# An antibody interface on a Gfo/Idh/MocA family oxidoreductase

The surface covered by this antibody Fv lay across strands, loops and helices of a bacterial Gfo/Idh/MocA family oxidoreductase. It mixed arginines and acidic side chains with aromatic residues and small nonpolar patches.

Target sequence: MTLRWGIIGCGDVAERKGGPAIWGVKGSELVAVMRRDATKAEDFARRHGARRWYTKAEELLADPEVNAVYVATPPYLHHHYTVKAAEAGKHVMCEKPMAMNVQQCREMITACKEKGVFFRK

Starting Fv: VH: EVQLVESGGGLVQPGRSLTLSCGASGFTLSDHAMHWVRQAPGKGLEWVSGIYTYEDLTGYADSVKGRFIISRDNAKNSLYLHMRSLTAEDTALYYCAKNPRDPGRYPPYLDYWGQGTLVTVSS VL: QSVLTQPPSVSAAPGQKVAISCSGSTSNIGFFTVSWYQQFPGTAPKLLLYDDNKRPSGIPDRFSGSKSGTSATLGITGLQTGDEAVYFCSTALNANNIYLFGGGTKLTVL

This is the structural model for those sequences.
């Protein structure tokens, strides 16, 4: 199965850490990126070959060509975007730290399990 | 001028197959995500299937998955719906519809619709 | 039963205004953008509004859209007899690439 990745929070951490594992690995492709700054989102997409760029995560999560999401926002947003990605039926990879507390971590794992999608840290 | 013209509907018996066609003019069909949406007589709208610009990735509603196949022929600028194992619940007016083209995003709405072709599944 | 709930009908006199509601959940309207479609008898649906409140070219500004929480509203002012139609709300479901449609609201202009 080819993973078609969207990055939520396509910033410096995404470019240096999880991003290379997406665009440099067979069986994975970068399809879309999201960042609130439209110019920086488009620039990131152009530099790494993503076909689409968004300024809102919900628009990326509505993209039918995306089946996996790398959440690389600041940690206080990890729970929110992981749960929303799982509800959208997307596989999830989340940057460290996983969440702000144990309760949030449990909710993220449960959401992915209930939707039948993978969750990776 | 954008136009979508569906054809191929008709009366069929349960368990049989039928292929619908949608001819597009005024735009290049392969530049757009394309969809089939159906409307049972006197009822609302139900999304059936979509085909997208990334390597013709396809999607299906649960009610038709495994029975229906969406495809397109870019040389003919045409969209198709191959329907197998038809039941009475498939009786509907079938619309061809498109998303607008946007090179930077997937637009989640259907900006042009055809007039539909009627499929009646009855003994 | 439609996942998106609309009143079956609304009515008002020419020149007046109406609001057509569309109720959903945090998994659909509460997260994704809403579009609206107008369908005259015997014709195909036509895009009326997209991205919650934007009008395509040719749609007059007396048609407006709004969204609050898990509910969306189509507003029509200055009602005309030519506005009699069925109005459908719609939103995306990302997971299976499914469009959800409301059950439709029949507008009668009396």
């Amino acid at each position: 199965m080819t993973l078609r990745w969207g990055i939520i929070g396509c910033g410096d951490v995404a470019e240096r850490k999880g991003g290379p594992a997406i665009w440099g690995v067979k069986g994975s492709e970068l399809v879309a990126v999201m960042r609130r700054d439209a110019t920086k989102a488009e620039d990131f997409a152009r530099r790494h070959g993503a076909r689409r760029w968004y300024t809102k995560a919900e628009e990326l999560l509505a993209d039918p060509e995306v089946n996996a999401v790398y959440v690389a926002t600041p940690p206080y947003l990890h729970h929110h975007y992981t749960v929303k990605a799982a509800e959208a039926g997307k596989h999830v990879m989340c940057e460290k730290p996983m969440a702000m507390n144990v309760q949030q971590c449990r909710e993220m794992i449960t959401a992915c399990k209930e939707k039948g999608v993978f969750f990776r840290k | 001028e954008v136009q979508l013209v569906e054809s191929g509907g008709g009366l069929v018996q349960p368990g049989r197959s039928l292929t619908l066609s949608c001819g597009a003019s005024g735009f290049t069909l392969s530049d757009h995500a394309m969809h089939w949406v159906r409307q049972a007589p006197g009822k609302g709208l139900e999304w059936v299937s979509g085909i997208y610009t990334y390597e013709d990735l396809t999607g299906y509603a649960d009610s038709v998955k495994g029975r229906f196949i969406i495809s397109r022929d870019n040389a003919k600028n045409s969209l198709y719906l191959h329907m197998r194992s038809l039941t009475a619940e498939d009786t509907a007016l079938y619309y061809c519809a498109k998303n607008p083209r946007d090179p930077g995003r997937y637009p989640p709405y259907l900006d042009y619709w055809g007039q539909g072709t009627l499929v009646t599944v009855s003994s | 039963q439609s996942v998106l709930t609309q009143p079956p009908s609304v009515s008002a006199a020419p020149g007046q205004k109406v609001a057509i509601s569309c109720s959903g959940s945090t998994s659909n309207i509460g997260f994704f953008t809403v579009s609206w479609y107008q369908q005259f008898p015997g014709t195909a649906p036509k895009l009326l509004l997209y991205d919650d409140n934007k009008r395509p070219s040719g749609i007059p500004d007396r048609f407006s859209g709004s969204k609050s929480g898990t509910s969306a509203t189509l507003g029509i002012t200055g009602l005309q007899t030519g506005d009699e139609a069925v109005y459908f709300c719609s939103t995306a479901l990302n997971a299976n690439n499914i469009y959800l449609f409301g059950g439709g609201t029949k507008l009668t202009v009396l």

Every statement about binding here rests on computed structures and outcomes, with no experiment behind it. HC and LC mark the binder's heavy and light chains, each numbered sequentially. Each step made substitutions in the baseline, the best design up to that point, and was compared with it.

## The light-chain contacts and HC Y106

Step 1, LC N94Q, greatly reduced predicted binding. The asparagine, in CDR-L3, had rested against target A88, and the glutamine variant could not be placed reliably. Glutamine keeps the amide and adds a methylene, so the site may have been sensitive to length, although the modest original contact does not explain so large a loss.

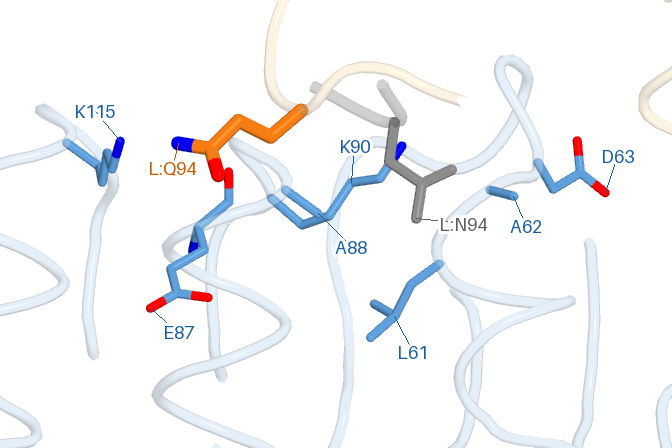
LC N94Q overlaid on the baseline pose near target E87 and A88, with the old side chain gray, the new one orange and target residues blue. Only one of the repeated predictions is pictured each time, with dashes for its possible hydrogen bonds; the discussion ignores those that don't recur across predictions.

Step 2, HC Y106H + LC F31W, underperformed badly in silico. HC Y106 had packed against target R52, D63 and P64 and made a backbone hydrogen bond to target Y54, while LC F31 had lain against target E58, L61 and K84. No dependable pose emerged. The smaller histidine may have covered too little surface, or the tryptophan may have been too bulky.

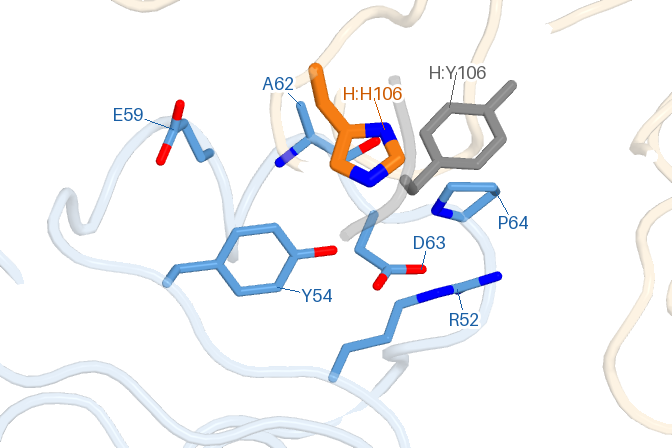
HC Y106H overlaid on the baseline pose near target R52, Y54, D63 and P64.

In step 3, LC F32I + N94K made the Fv far less likely to bind, by the model. LC F32 had covered target L61 and A62, a nonpolar patch suited to a phenyl ring. With a branched side chain there and a long, charged one in place of the asparagine beside target A88, the binder's position became uncertain.

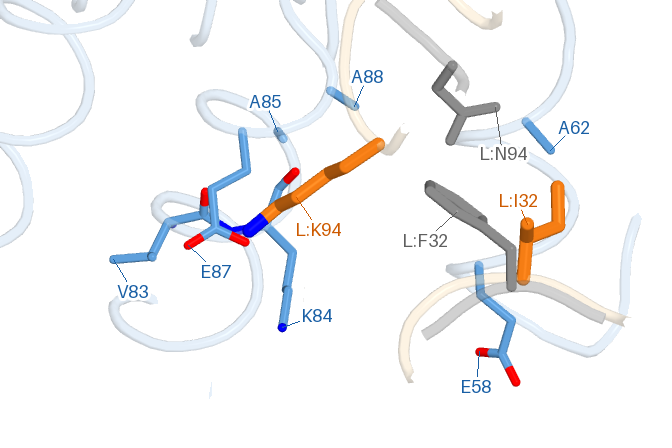
LC F32I + N94K overlaid on the baseline pose near target E58, A62 and A88.

Predicted binding was also sharply reduced in step 4, HC Y106P + LC F31Y. Proline removed the ring that had met target R52 and P64 and restricted the backbone, while tyrosine added a hydroxyl to the ring beside target L61. Either could account for the lack of a convincing complex.

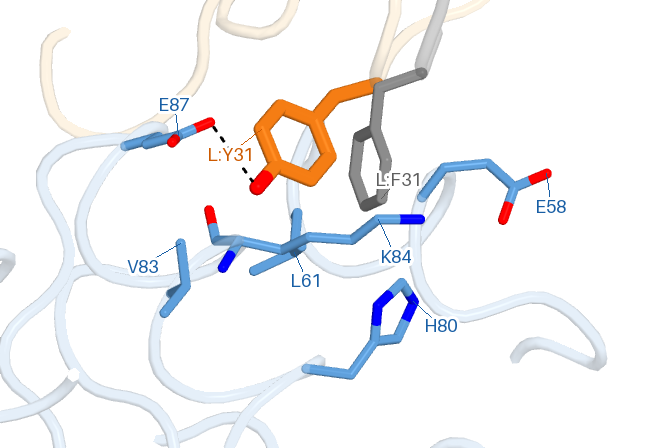
LC F31Y among target E58, L61, H80 and K84.

Step 5 combined LC F31H + N94W and strongly underperformed in silico. A more polar ring replaced the phenylalanine on target L61, and a bulky indole replaced the small amide on target A88. The new contacts could not be established, leaving lost nonpolar packing and crowding as possible causes.

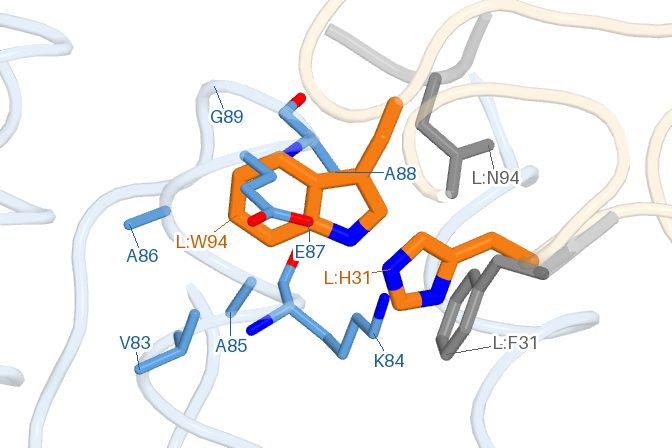
LC F31H + N94W overlaid on the baseline pose along target V83 to G89.

With HC Y106D + LC N94S, step 6 was much less likely to bind, by the model, and gave no trustworthy pose. Both side chains became shorter, and aspartate brought negative charge to a position beside target D63. Repulsion was plausible, but the feature shared by all the HC 106 variants was loss of the tyrosine's broad packing surface. The starting Fv remained the baseline.

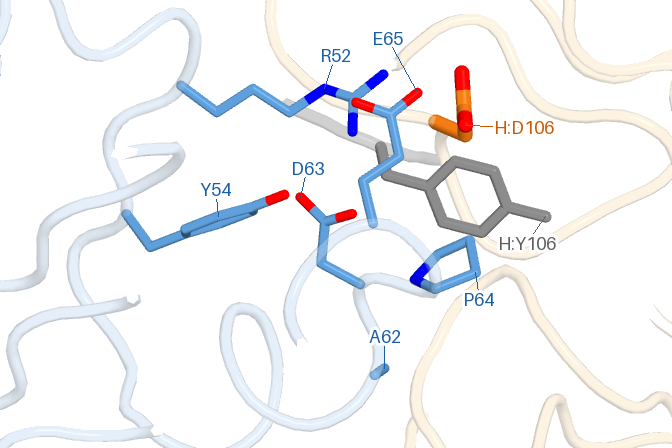
HC Y106D overlaid on the baseline pose near target R52, D63 and P64.

## The target strands and the flanking loops

Step 7, HC G104P, improved predicted binding and became the baseline. The glycine, in CDR-H3, had formed a main-chain hydrogen bond with the backbone of target W53, and proline kept it. Because the contact was the same, the benefit may have been conformational: glycine permits many backbone shapes, whereas proline can hold a loop near the one it uses in the complex.

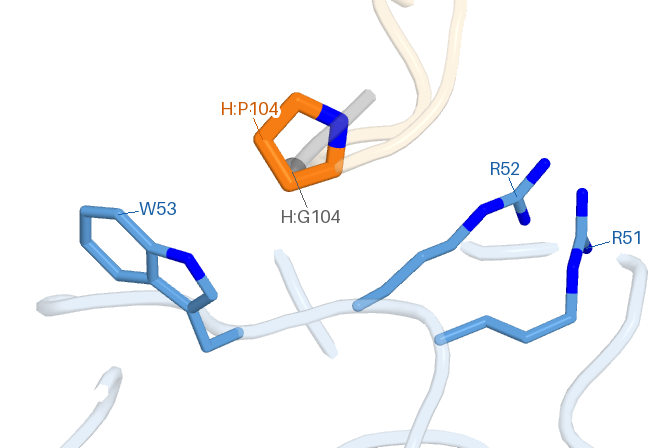
HC G104P beside target R51, R52 and W53.

Step 8, HC E55K + LC A95I, outperformed that baseline in silico. In CDR-H2, HC E55 had sat near the like charge of target E29, and lysine turned this pairing into a salt bridge. LC A95 had only grazed target A88, whereas the larger isoleucine packed against target G89. Both changes made chemical sense, but their contributions could not be separated. Both were carried forward.

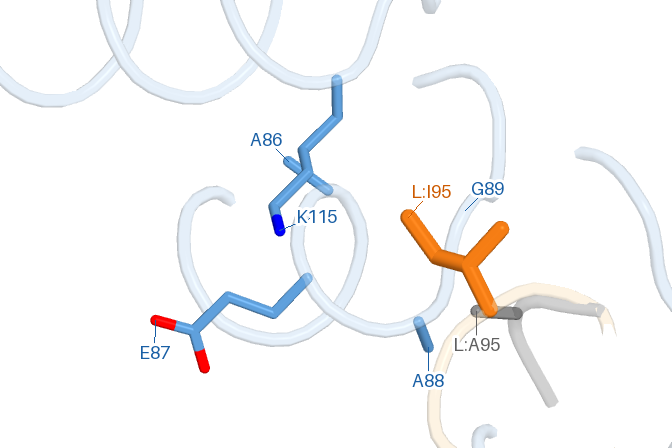
LC A95I near target E87, A88 and G89.

In step 9, HC Y106K + LC F32L greatly reduced predicted binding. The aromatic rings that had covered target P64 and the target L61/A62 patch were both gone, and the variant found no reliable placement. Flexible lysine and branched leucine may have been poor replacements for flat packing surfaces.

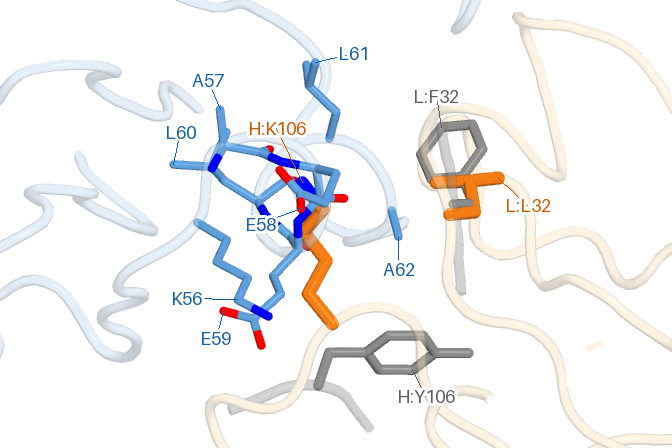
HC Y106K + LC F32L overlaid on the baseline pose near target E58, L61 and A62.

Step 10, HC P103R + LC L93G, was more likely to bind, by the model. Arginine kept the proline's packing against target R51, despite bringing like charges together. LC L93 had made no consistent contact, and glycine merely brushed target A88.

The more informative changes lay nearby. HC D102 gained packing and a backbone hydrogen bond with target R52, and HC P104 gained packing on target W53, although HC T53 lost a hydrogen bond to target R52. This suggested that CDR-H3 had settled more closely against the strand. Neither substitution could be credited alone, and the pair entered the baseline.

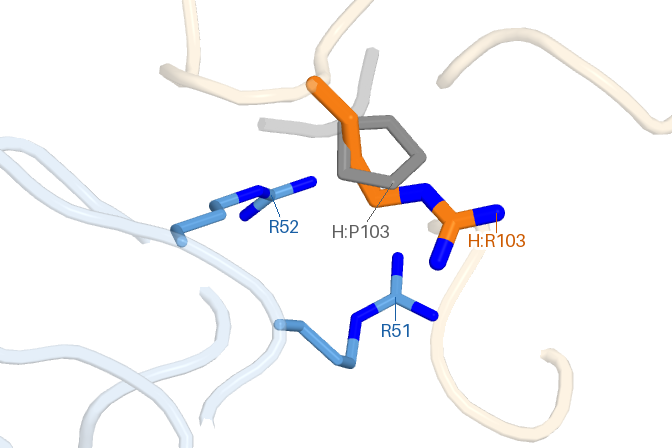
HC P103R beside target R51 and R52.

## The heavy-chain contacts and the CDR-L1 edge

Step 11, HC R105D, underperformed by a wide margin in silico. The arginine had lain against target W53 and Y54, whose aromatic rings suit a long side chain with a flat, cationic end. The aspartate variant had no well-defined pose, plausibly because a short acid could not supply that packing.

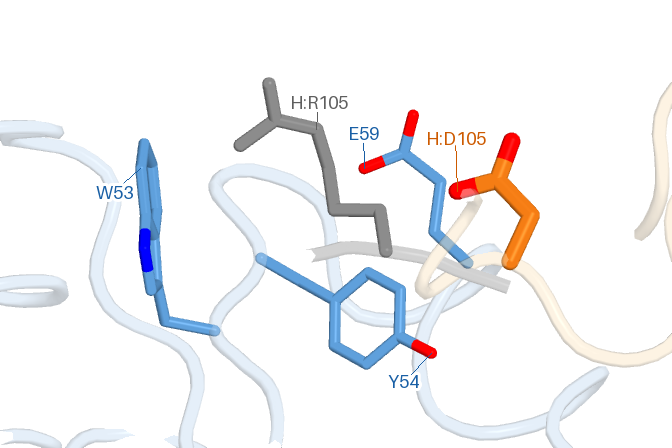
HC R105D overlaid on the baseline pose near target W53, Y54 and E59.

Predicted binding was greatly reduced by step 12, HC Y52F + T53S. HC Y52 had packed on target P64 and E65, and HC T53 had hydrogen-bonded to target R51 and E65. Neither replacement held a consistent contact. Across the interface, LC S27, F32 and N94 lost contacts with target E87, E58 and A88, respectively, while LC I95 gained packing on target P64. Removing just a hydroxyl and a methyl group appeared to disturb the fit of both chains.

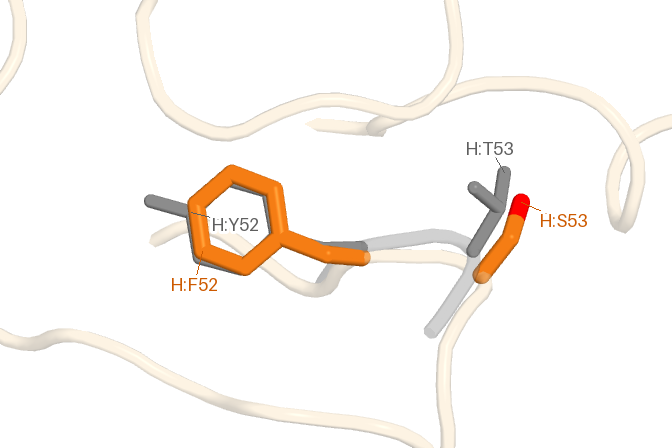
HC Y52F + T53S with the old binder overlaid on the new pose and no target residue near enough to draw.

Step 13, HC R105S, left the Fv far less likely to bind, by the model, and its placement unresolved. Since neutral serine fared poorly too, the negative charge in step 11 was unlikely to be the whole problem. Loss of the arginine lying against target W53 and Y54 would explain both results.

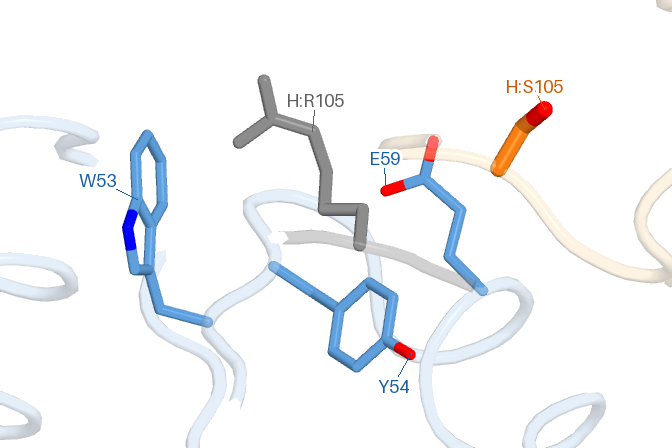
HC R105S overlaid on the baseline pose near target W53, Y54 and E59.

After step 14, LC S27R, predicted binding was essentially unchanged. Serine's hydrogen bond to target E87 gave way to packing and a salt bridge with the same residue. However, the arginine also approached the positive charge of target K115, and LC F32 lost its packing on target E58. These effects may have cancelled, and the baseline kept serine.

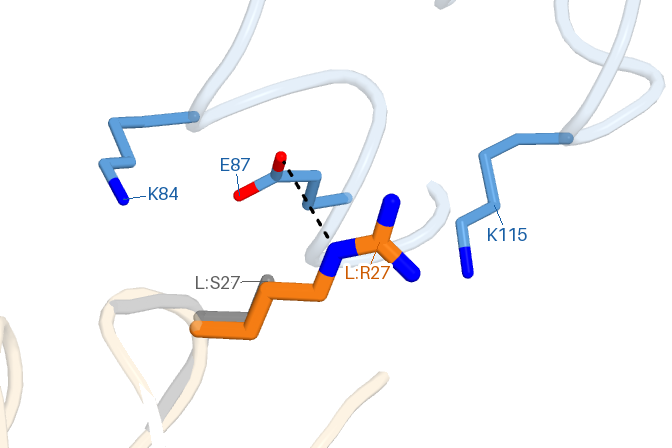
LC S27R near target K84, E87 and K115.

## Salt bridges and packing across both chains

Step 15, HC Y52V + D102A, underperformed severely in silico and yielded no credible pose. HC D102 had engaged target R52 through a salt bridge, packing and a backbone hydrogen bond, while lying near the like charge of target E65. Alanine removed the charge, and valine removed the ring on target P64 and E65. Any relief from repulsion was apparently outweighed.

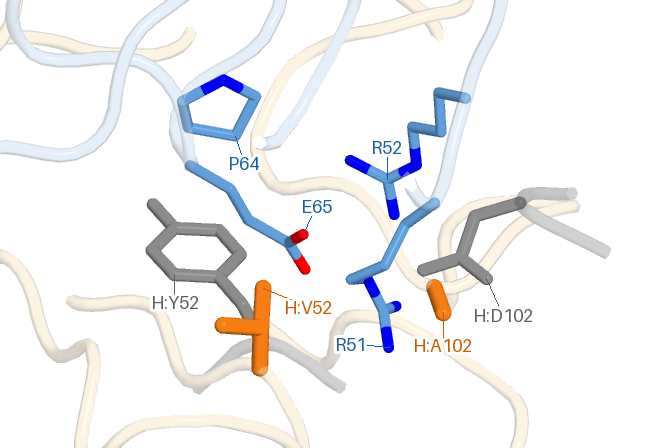
HC Y52V + D102A overlaid on the baseline pose near target R51, R52, P64 and E65.

In step 16, HC K55G + LC I95A sharply reduced predicted binding. The lysine had paired with target E29. In this baseline, the isoleucine had packed on target N67 and G89 and shared a main-chain hydrogen bond with target A88. With both side chains trimmed, the complex could not be modelled with confidence. This agreed with step 8 but again did not show which position mattered more.

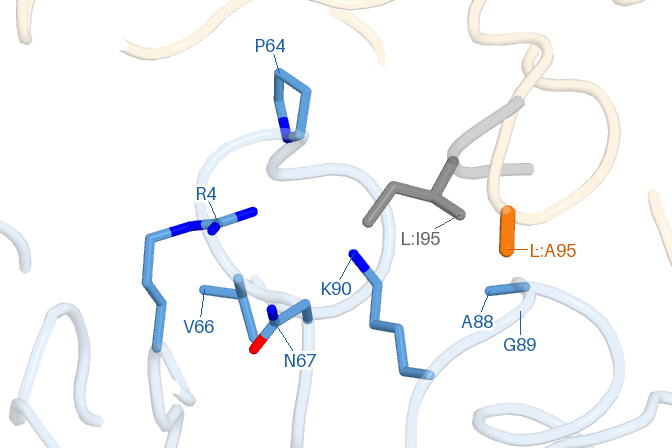
LC I95A overlaid on the baseline pose near target N67, A88 and G89.

Step 17, HC D102A + LC F31S, was much less likely to bind, by the model, and the binder shifted. Alanine gave up the hold on target R52 and only skimmed target R51. Serine exchanged the ring's packing on target E58, L61, H80 and K84 for a backbone hydrogen bond to target K56. HC R105 gained a salt bridge to target E59, but HC K55 lost its bridge to target E29 and HC L57 left target R4. The new contacts seemingly did not make up for the old.

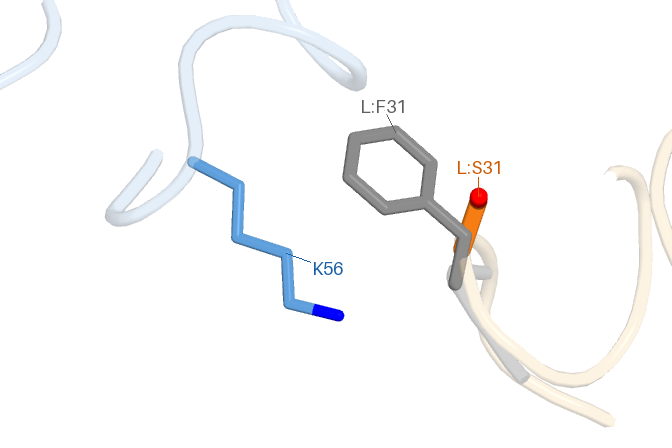
LC F31S near target K56, with the old binder overlaid on the new pose.

## The interface as a whole

The best design was the baseline from step 10, carrying HC E55K + P103R + G104P and LC L93G + A95I. It far outperformed the starting Fv in silico, and its interface was predicted with confidence.

Final Fv: VH: EVQLVESGGGLVQPGRSLTLSCGASGFTLSDHAMHWVRQAPGKGLEWVSGIYTYKDLTGYADSVKGRFIISRDNAKNSLYLHMRSLTAEDTALYYCAKNPRDRPRYPPYLDYWGQGTLVTVSS VL: QSVLTQPPSVSAAPGQKVAISCSGSTSNIGFFTVSWYQQFPGTAPKLLLYDDNKRPSGIPDRFSGSKSGTSATLGITGLQTGDEAVYFCSTAGNINNIYLFGGGTKLTVL

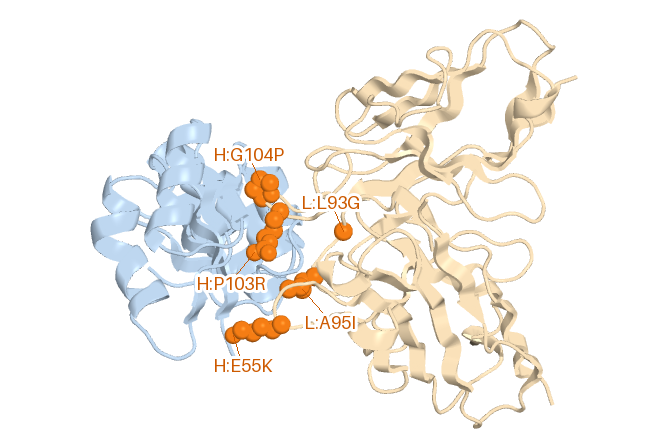
The final complex, with the target pale blue, the binder pale orange and side chains that differ from the start shown as orange spheres.

Along target R51 to Y54, the predictions favored a CDR-H3 with proline at HC 104 and arginine at HC 105, the choices supported by single substitutions. The preferred loop also placed an acid at HC 102 against target R52 and tyrosine at HC 106 over target P64. HC R103 and LC G93 were supported only as a pair. In CDR-H2, the predictions favored keeping HC Y52 and T53 at target E65, with a positive charge at HC 55 facing target E29.

On the helical side, they favored phenylalanines at LC 31 and 32 around target L61, asparagine at LC 94 beside target A88, and a larger nonpolar residue, isoleucine, at LC 95 against target G89. LC 27 accepted serine or arginine. Much of this evidence came from paired substitutions, so individual requirements remained uncertain.

The changes to avoid, by the model, were shortening HC R105, lengthening LC N94, and combinations that replaced the contacting aromatic rings or removed the salt bridges. Even conservative replacements could carry a large predicted cost on this surface.